The binder covered a surface of Kluyveromyces lactis ubiquitin-related modifier 1 made up of hydrophobic helix and strand residues, loops bearing charged side chains, and the C-terminal tail.

Target sequence: MVRVIIEFLGGLDVIVKKQRQYKVDVQLDGKDEINVGDLIQWIVDNLIEHEGDVNVFLENDSIRPGILTLINDTDWELEGEKEYVLEDGDVVSFTSTLHGG

Starting antibody Fv: VH: QVELVQSGAEVKKPGESLKISCKGSGYTFTRSGVGWVRQAPGKGLEWMGIIALHNSVIRYSPSFQGQVTISADKSISTAYLQWSSLKASDTAMYYCATSTVKEEKSTYWGQGTLVTVSS VL: DIALTQPASVSGSPGQSITISCTGTSSDIGLLDLVSWYQQHPGKAPKLMIYDVSERPSGVSNRFSGSKSGNTASLTISGLQAEDEADYYCSSPVLSEQIVVFGGGTKLTVL

Structure prediction before any mutation:
Amino acid sequence: MVRVIIEFLGGLDVIVKKQRQYKVDVQLDGKDEINVGDLIQWIVDNLIEHEGDVNVFLENDSIRPGILTLINDTDWELEGEKEYVLEDGDVVSFTSTLHGG
Amino acid sequence: QVELVQSGAEVKKPGESLKISCKGSGYTFTRSGVGWVRQAPGKGLEWMGIIALHNSVIRYSPSFQGQVTISADKSISTAYLQWSSLKASDTAMYYCATSTVKEEKSTYWGQGTLVTVSS
Amino acid sequence: DIALTQPASVSGSPGQSITISCTGTSSDIGLLDLVSWYQQHPGKAPKLMIYDVSERPSGVSNRFSGSKSGNTASLTISGLQAEDEADYYCSSPVLSEQIVVFGGGTKLTVL
Repeated sequence: MVRVIIEFLGGLDVIVKKQRQYKVDVQLDGKDEINVGDLIQWIVDNLIEHEGDVNVFLENDSIRPGILTLINDTDWELEGEKEYVLEDGDVVSFTSTLHGG
Repeated sequence: QVELVQSGAEVKKPGESLKISCKGSGYTFTRSGVGWVRQAPGKGLEWMGIIALHNSVIRYSPSFQGQVTISADKSISTAYLQWSSLKASDTAMYYCATSTVKEEKSTYWGQGTLVTVSS
Repeated sequence: DIALTQPASVSGSPGQSITISCTGTSSDIGLLDLVSWYQQHPGKAPKLMIYDVSERPSGVSNRFSGSKSGNTASLTISGLQAEDEADYYCSSPVLSEQIVVFGGGTKLTVL
């Protein structure tokens, strides 16, 4: 189990009941460590209400390329992307860069 | 403060190439997207496409796919819009715009680049 | 298919309130929940007046307000002034399609 803060920015909150921030305890059966890939699947299973909205968040079983993903205000590319092992108090933010022009 | 500064007006002939620029300052360039919007004389705003700067992924409007090239040079905080062969119908004002900054959802526009394509 | 429809023109007298409508032709996710409104004076770049339906950026007069009901978003300008004479565009991302759409624009005349 890991306690994390999840942020949905750039309008993404519309797929998760219009809530921009979630403070959650993430637990998956048989896993001692929870990585960002596990968190992404947890978000799909627990926060995205409608199956049709998953394609706003995912493409080819990964975060859509137009979504900026930060781990503790650092681009997740620098942290190992889906393989980053979450720690208590980590902040993971997902921001749509598609807006307004 | 957030600012987008575009390259100057262009007068071109059909068949010529062109690359116009949009330089951003006052924000973290790679944490935003840069979109391009066309406005033909006397007409409305048309969304052309966007580049997501964090990974350089480009999305085009279906109407503009294959008609223009969007690109960026992150080292100089600059996005580009490019034609390989201009047509008279490309005569328009072209704006760049940046997507949301984190604390306040906002859109900032460049001053526009007038492109005139005529014989 | 996916469109935002605006009236071609609206008019009002100084001091009156006017409303400009923006109607979606589809119920795509986020279409009307993320509507923005832009003001454009002749020869100028568009200026953001409202985002996320009803939010006003810093520096925009509180005479400008936004709302939605059903498939229609609305921009309301109260206390109409001559400087409000401009073209107004609604826009929205269509998150499922990863595109942005603009309405056709509305010319506001202050009589």

Binding was never measured, and every structure and outcome here came from computational prediction. Numbering is sequential along each chain. Binder residues are marked heavy or light, and unmarked residues belong to the target. Each step was compared with the parent sequence, the best design up to that point.

## Step 1

Heavy V101I with light L32Y was evaluated for predicted binding, and the call was slightly favorable. The light-chain leucine had made no lasting contact, whereas tyrosine lay against V14, I15 and D53 and hydrogen-bonded to D53. Its ring and hydroxyl plausibly suited a hydrophobic patch beside an acid. Heavy 101 stayed off the target, but the pose shifted, so neither edit could be credited alone. Both were carried forward.

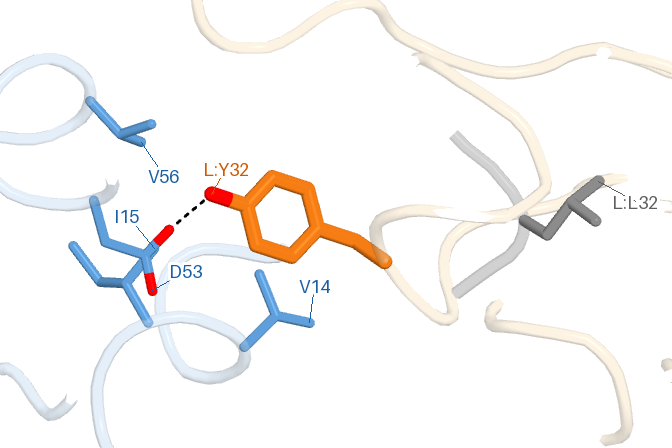
Light L32Y near V14, I15, D53 and V56, with the old binder laid onto the new pose (old side chain gray, new orange, target residues blue). Only one of the repeated predictions is pictured each time, with dashes for its possible hydrogen bonds; the text counts only contacts that most of the models share.

## Step 2

Against the parent sequence, heavy A52M with heavy K105N lowered predicted affinity. Alanine had grazed G66 and T97, while methionine rested on P65 and G66; heavy N105 only brushed R20. Heavy I50 lost L98 and heavy R59 approached the like-charged R64, which may have outweighed the added packing. Neither edit was kept.

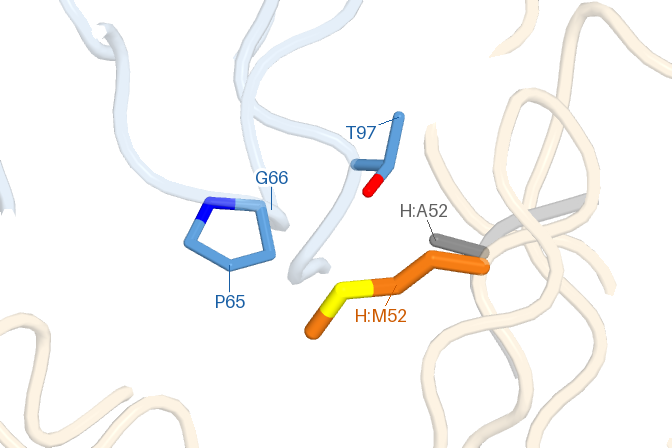
Heavy A52M beside P65, G66 and T97.

## Step 3

Status of heavy H54Y, S99E and K102T with light Y32L: predicted affinity diminished, edits dropped. Heavy Y54 added a hydrogen bond to the L68 backbone, and heavy E99 traded T97 for H99. Heavy T102 gave up the lysine's salt bridges to E7 and D73, and light L32 left the V14 patch. The pose moved, and no single loss could be blamed.

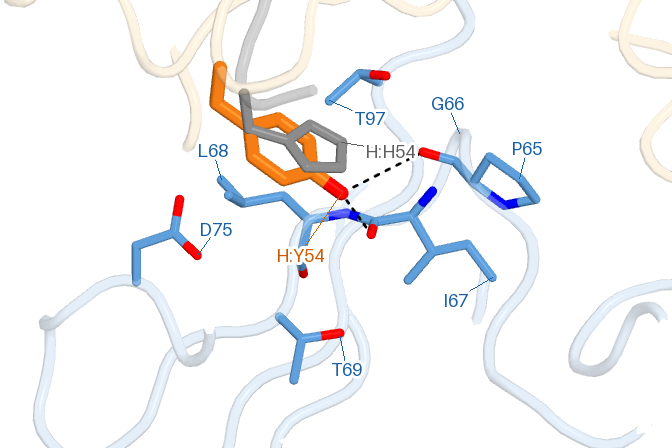
Heavy H54Y with P65 through T69, D75 and T97.

## Step 4

Predicted binding after heavy S56G and K105N: about unchanged, tentatively. Heavy 56 had no stable contact in either form, and heavy N105 barely reached R20, so both probably lay too far out to matter much. The parent sequence stood.

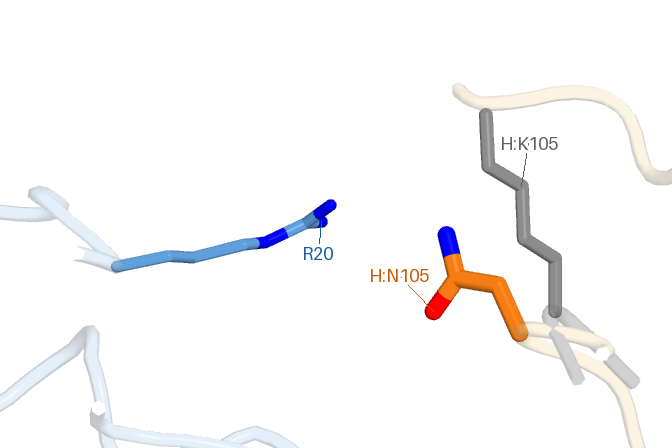
Heavy K105N near R20.

## Step 5

Heavy H54F, A97L and S99L with light S36T were assessed for modelled binding, and the call was slightly unfavorable. Phenylalanine covered G66 through L68 and T97 but, lacking polar atoms, forfeited histidine's hydrogen bonds to the P65 and I67 backbone, a possible cost. Heavy L99 exchanged T97 for L98, G100 and G101, while the other edited residues made little or no contact. The set was discarded.

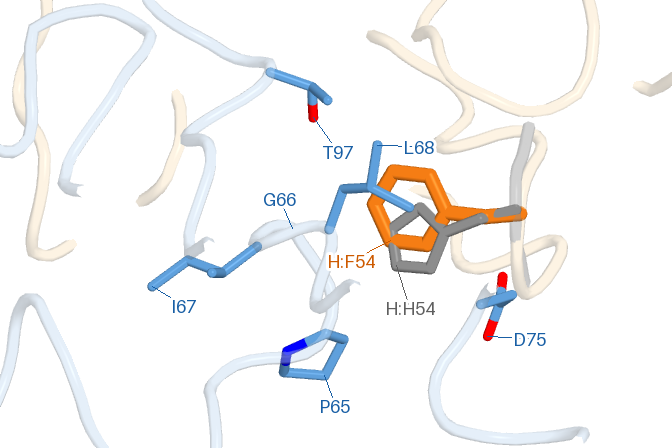
Heavy H54F with P65 through L68, D75 and T97.

## Step 6

Relative to the parent sequence, heavy A52Q, N55Y and V57Y with light L34Q greatly lowered computed affinity. Heavy Q52 gained hydrogen bonds to G66 and T97, heavy Y55 bonded to W76 instead of P65, heavy Y57 stayed on P65, and light Q34 left V14 for G10 and H99. Yet the pose shifted, breaking the heavy R31 salt bridge to D73 and the heavy H54 bond to P65. The combined bulk may have crowded the P65 loop. Nothing was retained.

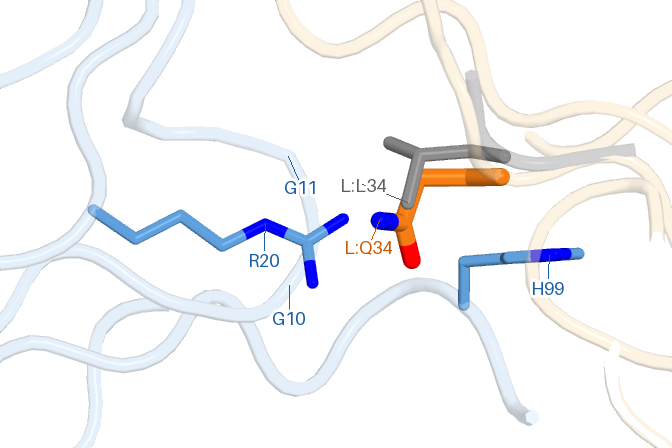
Light L34Q near G10, G11, R20 and H99, with the old binder laid onto the new pose.

## Step 7

Status of heavy A52M and T107V: predicted affinity retained. Methionine firmed up alanine's marginal contact with G66, and valine met G100 as the similarly shaped threonine had. Gains elsewhere may have been offset by light L95 losing its backbone hydrogen bond to R64. The parent sequence was kept.

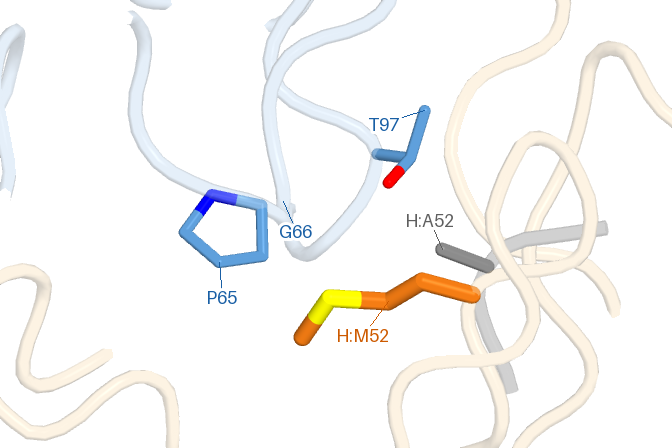
Heavy A52M with P65, G66 and T97.

## Step 8

Modelled binding after heavy R31I and T100N with light P93Y and L95D: reduced. Heavy R31 had lain along L68 and L70 and held D73 by a salt bridge and a hydrogen bond; isoleucine kept only L68. Heavy N100 loosened from G10. Light Y93 reached L98 and H99, and light D95 paired with R64, but in the shifted pose heavy H54 and N55 lost their bonds to P65. The polar losses may have dominated, and the edits were dropped.

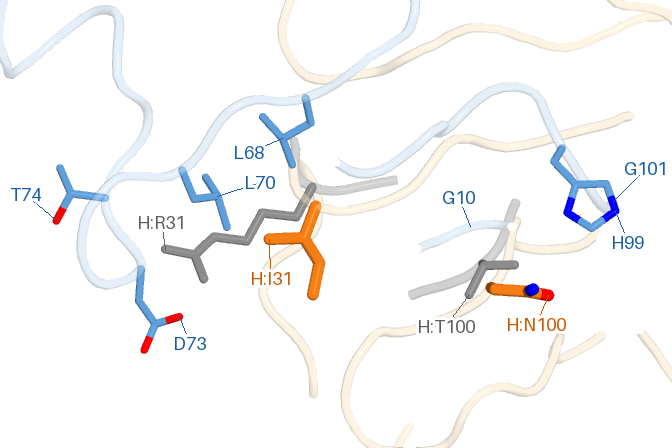
Heavy R31I and T100N with G10, L68, L70, D73 and H99.

## Step 9

For heavy R59Y with light D33I, the call on predicted binding was unfavorable. Tyrosine hydrogen-bonded to the G66 backbone, where arginine had only skimmed E59 and P65. Isoleucine touched V14 and K18 but could not replace the salt bridge to K18, and light Y32 slipped off V14 and I15. That disruption was a plausible cause. Neither edit advanced.

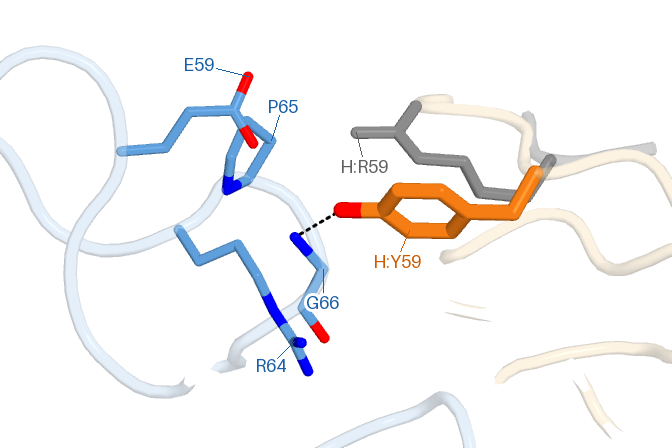
Heavy R59Y near E59, R64, P65 and G66.

## Step 10

Light Y32M with light Q98E kept expected affinity at the level of the parent sequence. Methionine lost the tyrosine's contacts with V14, I15 and D53. Glutamate added a salt bridge to R64 and a hydrogen bond to the G66 backbone, but sat near the acidic E59. These effects may have cancelled, and the pair was not adopted.

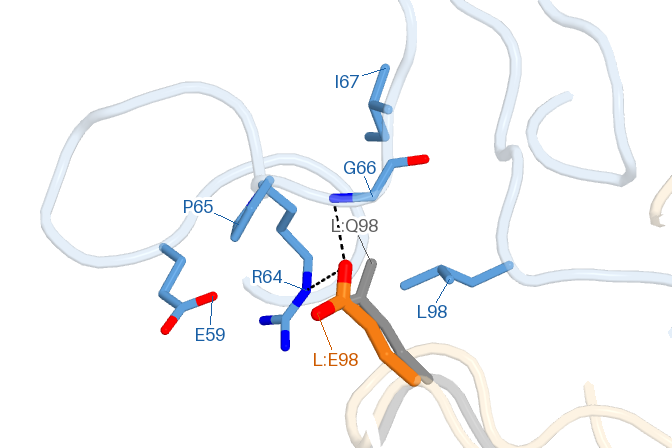
Light Q98E with E59, R64 through I67, and L98.

## Step 11

Status of light Q98W: predicted affinity improved over the parent sequence. Glutamine had contacted R64 and L98; tryptophan kept both and extended to G66. Its broad ring probably covered the arginine and the exposed glycine backbone more fully. Heavy S99 and T100 also engaged H99, and light Y32 reached V56. This lone edit earned the credit and was carried forward.

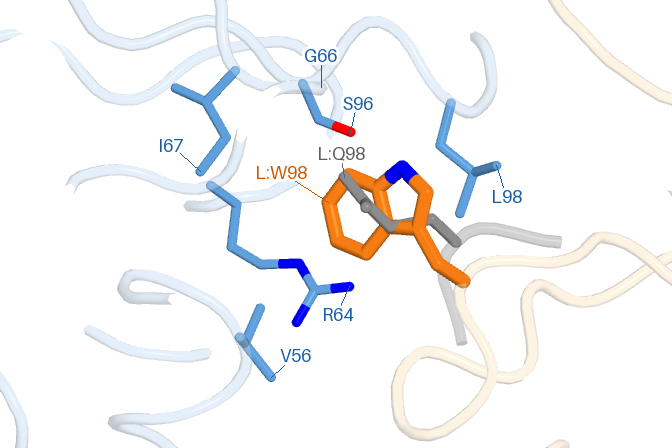
Light Q98W among V56, R64, G66, I67 and L98.

## Step 12

Predicted binding after heavy A52M and light W98Q: about unchanged, tentatively. Light Q98 held only R64, releasing G66 and L98, while heavy M52 settled against G66. Methionine may have compensated for the missing ring, although it had brought no net gain in its earlier pairings. The parent sequence stayed as it was.

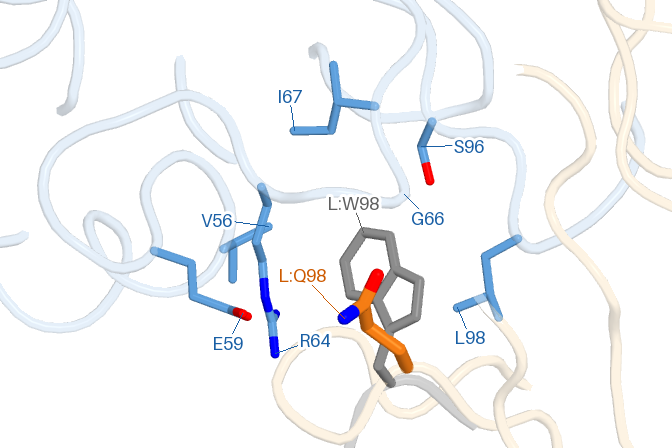
Light W98Q near E59, R64, G66 and L98.

## Step 13

Heavy T100H and T107V with light W98L and V100Y were evaluated for computed binding, and the call was strongly unfavorable. Histidine lost threonine's side-chain hydrogen bonds to the H99 and G101 backbone, heavy V107 came away from G100, and light L98 no longer reached G66. Light Y100 met G100 in place of target L98. The pose shifted, suggesting that the larger rings fitted poorly around the tail. The edits were discarded.

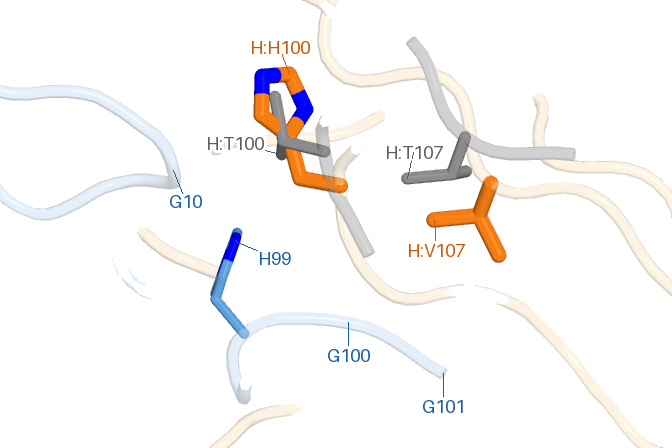
Heavy T100H and T107V with G10, H99, G100 and G101.

## Step 14

With the parent sequence as baseline, heavy A52M and N55D with light E55N and W98Q raised predicted affinity. Heavy M52 pressed on G66 and T97, which alanine had hardly reached, and the hydrogen bond from heavy 55 moved from the P65 backbone to that of G66. Light Q98 gave up G66 and L98 but kept R64 and bonded to P65; light 55 remained off the target. Only the edits at heavy 55 and light 55 distinguished this from step 12, implicating one or both. The pose shifted, and the contacts did not clearly explain the gain. All four were carried forward.

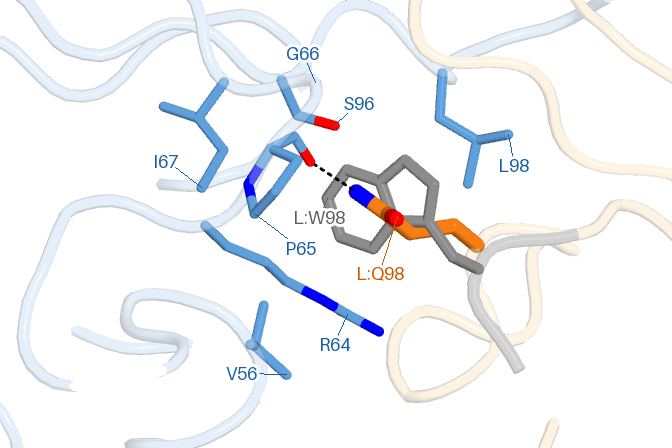
Light W98Q with R64 through I67 and L98.

## Step 15

Status of light Y32L: modelled affinity retained. Leucine lost V14, I15 and the hydrogen bond to D53, while heavy S32 and S99 picked up G100. Tested alone, the tyrosine thus appeared dispensable in this background, perhaps because the tail contacts compensated. The parent sequence kept it.

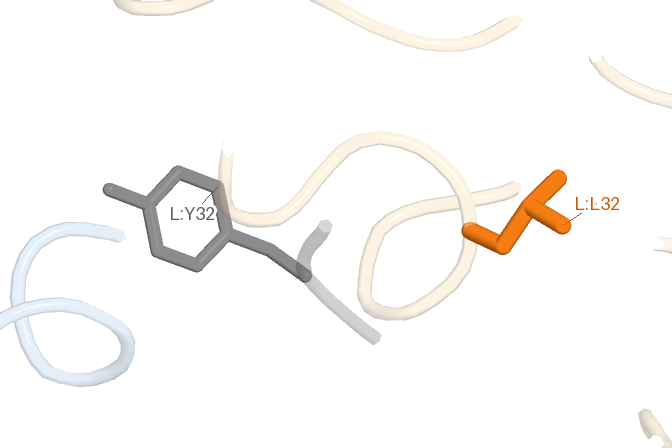
Light Y32L, with the old binder laid onto the new pose and no target residue near enough to draw.

## Step 16

Expected binding after heavy G33E and V57L: reduced. Glutamate lay against T97, which glycine had only grazed, and leucine added G66 to valine's contact with P65. Heavy R31 lost its salt bridge to D73, possibly an indirect cost of the extra bulk. Both edits were dropped.

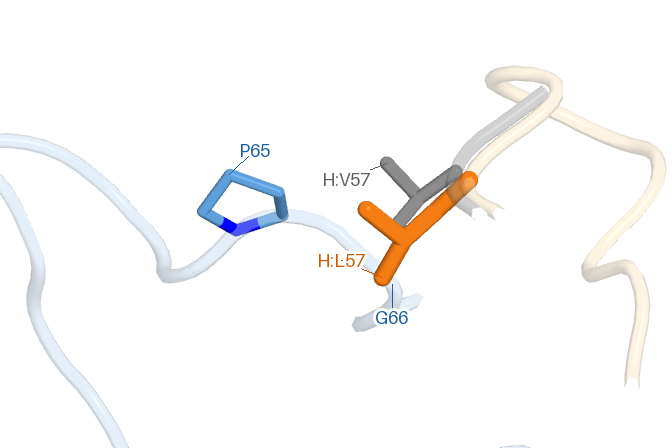
Heavy V57L beside P65 and G66.

## Step 17

For heavy K105N with light Y32L, the call on predicted binding was neutral. Heavy 105 was out of contact before and after. Leucine again left V14, I15 and D53 uncovered, while heavy W47 and I50 gained G101, perhaps balancing the loss. The parent sequence stood.

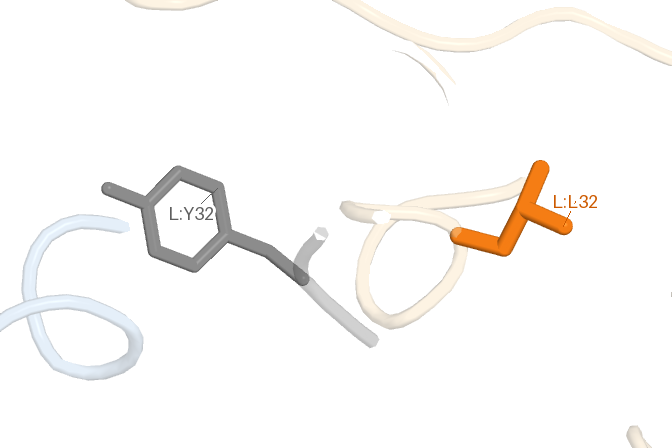
Light Y32L, with the old binder overlaid on the new pose and no target residue within drawing range.

## Final design

The best design came from step 14 and was predicted to bind far better than the start, with a confidently modelled interface. It carried heavy A52M, N55D and V101I and light L32Y and E55N.

Final sequence: VH: QVELVQSGAEVKKPGESLKISCKGSGYTFTRSGVGWVRQAPGKGLEWMGIIMLHDSVIRYSPSFQGQVTISADKSISTAYLQWSSLKASDTAMYYCATSTIKEEKSTYWGQGTLVTVSS VL: DIALTQPASVSGSPGQSITISCTGTSSDIGLYDLVSWYQQHPGKAPKLMIYDVSNRPSGVSNRFSGSKSGNTASLTISGLQAEDEADYYCSSPVLSEQIVVFGGGTKLTVL

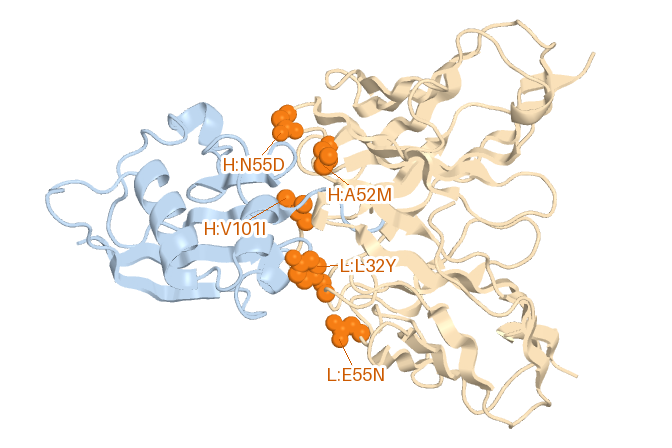
The whole final complex, with the target pale blue, the binder pale orange and side chains changed from the start as orange spheres.

The predictions favored close, partly polar coverage of the target from R64 to L68. That meant methionine at heavy 52, a hydrogen-bonding ring at heavy 54, a small polar residue at heavy 55 and a compact hydrophobe at heavy 57. Light L95 and S96 held R64 through their backbones, and light 98 could be tryptophan or glutamine, depending on the other edits.

Around this core, they favored complementary charges, with heavy R31 facing D73 and D75 and light D33 facing K18. Aliphatic side chains completed the interface: heavy I50 and light V100 on L98, heavy I101 on T95, and light L34 on G11 and V14. Tyrosine at light 32 fitted but was optional.

They disfavored edit sets that removed heavy R31 or light D33 and, most strongly, those that put several larger side chains against the P65 loop or the tail. Those sets often made new contacts but disturbed established ones.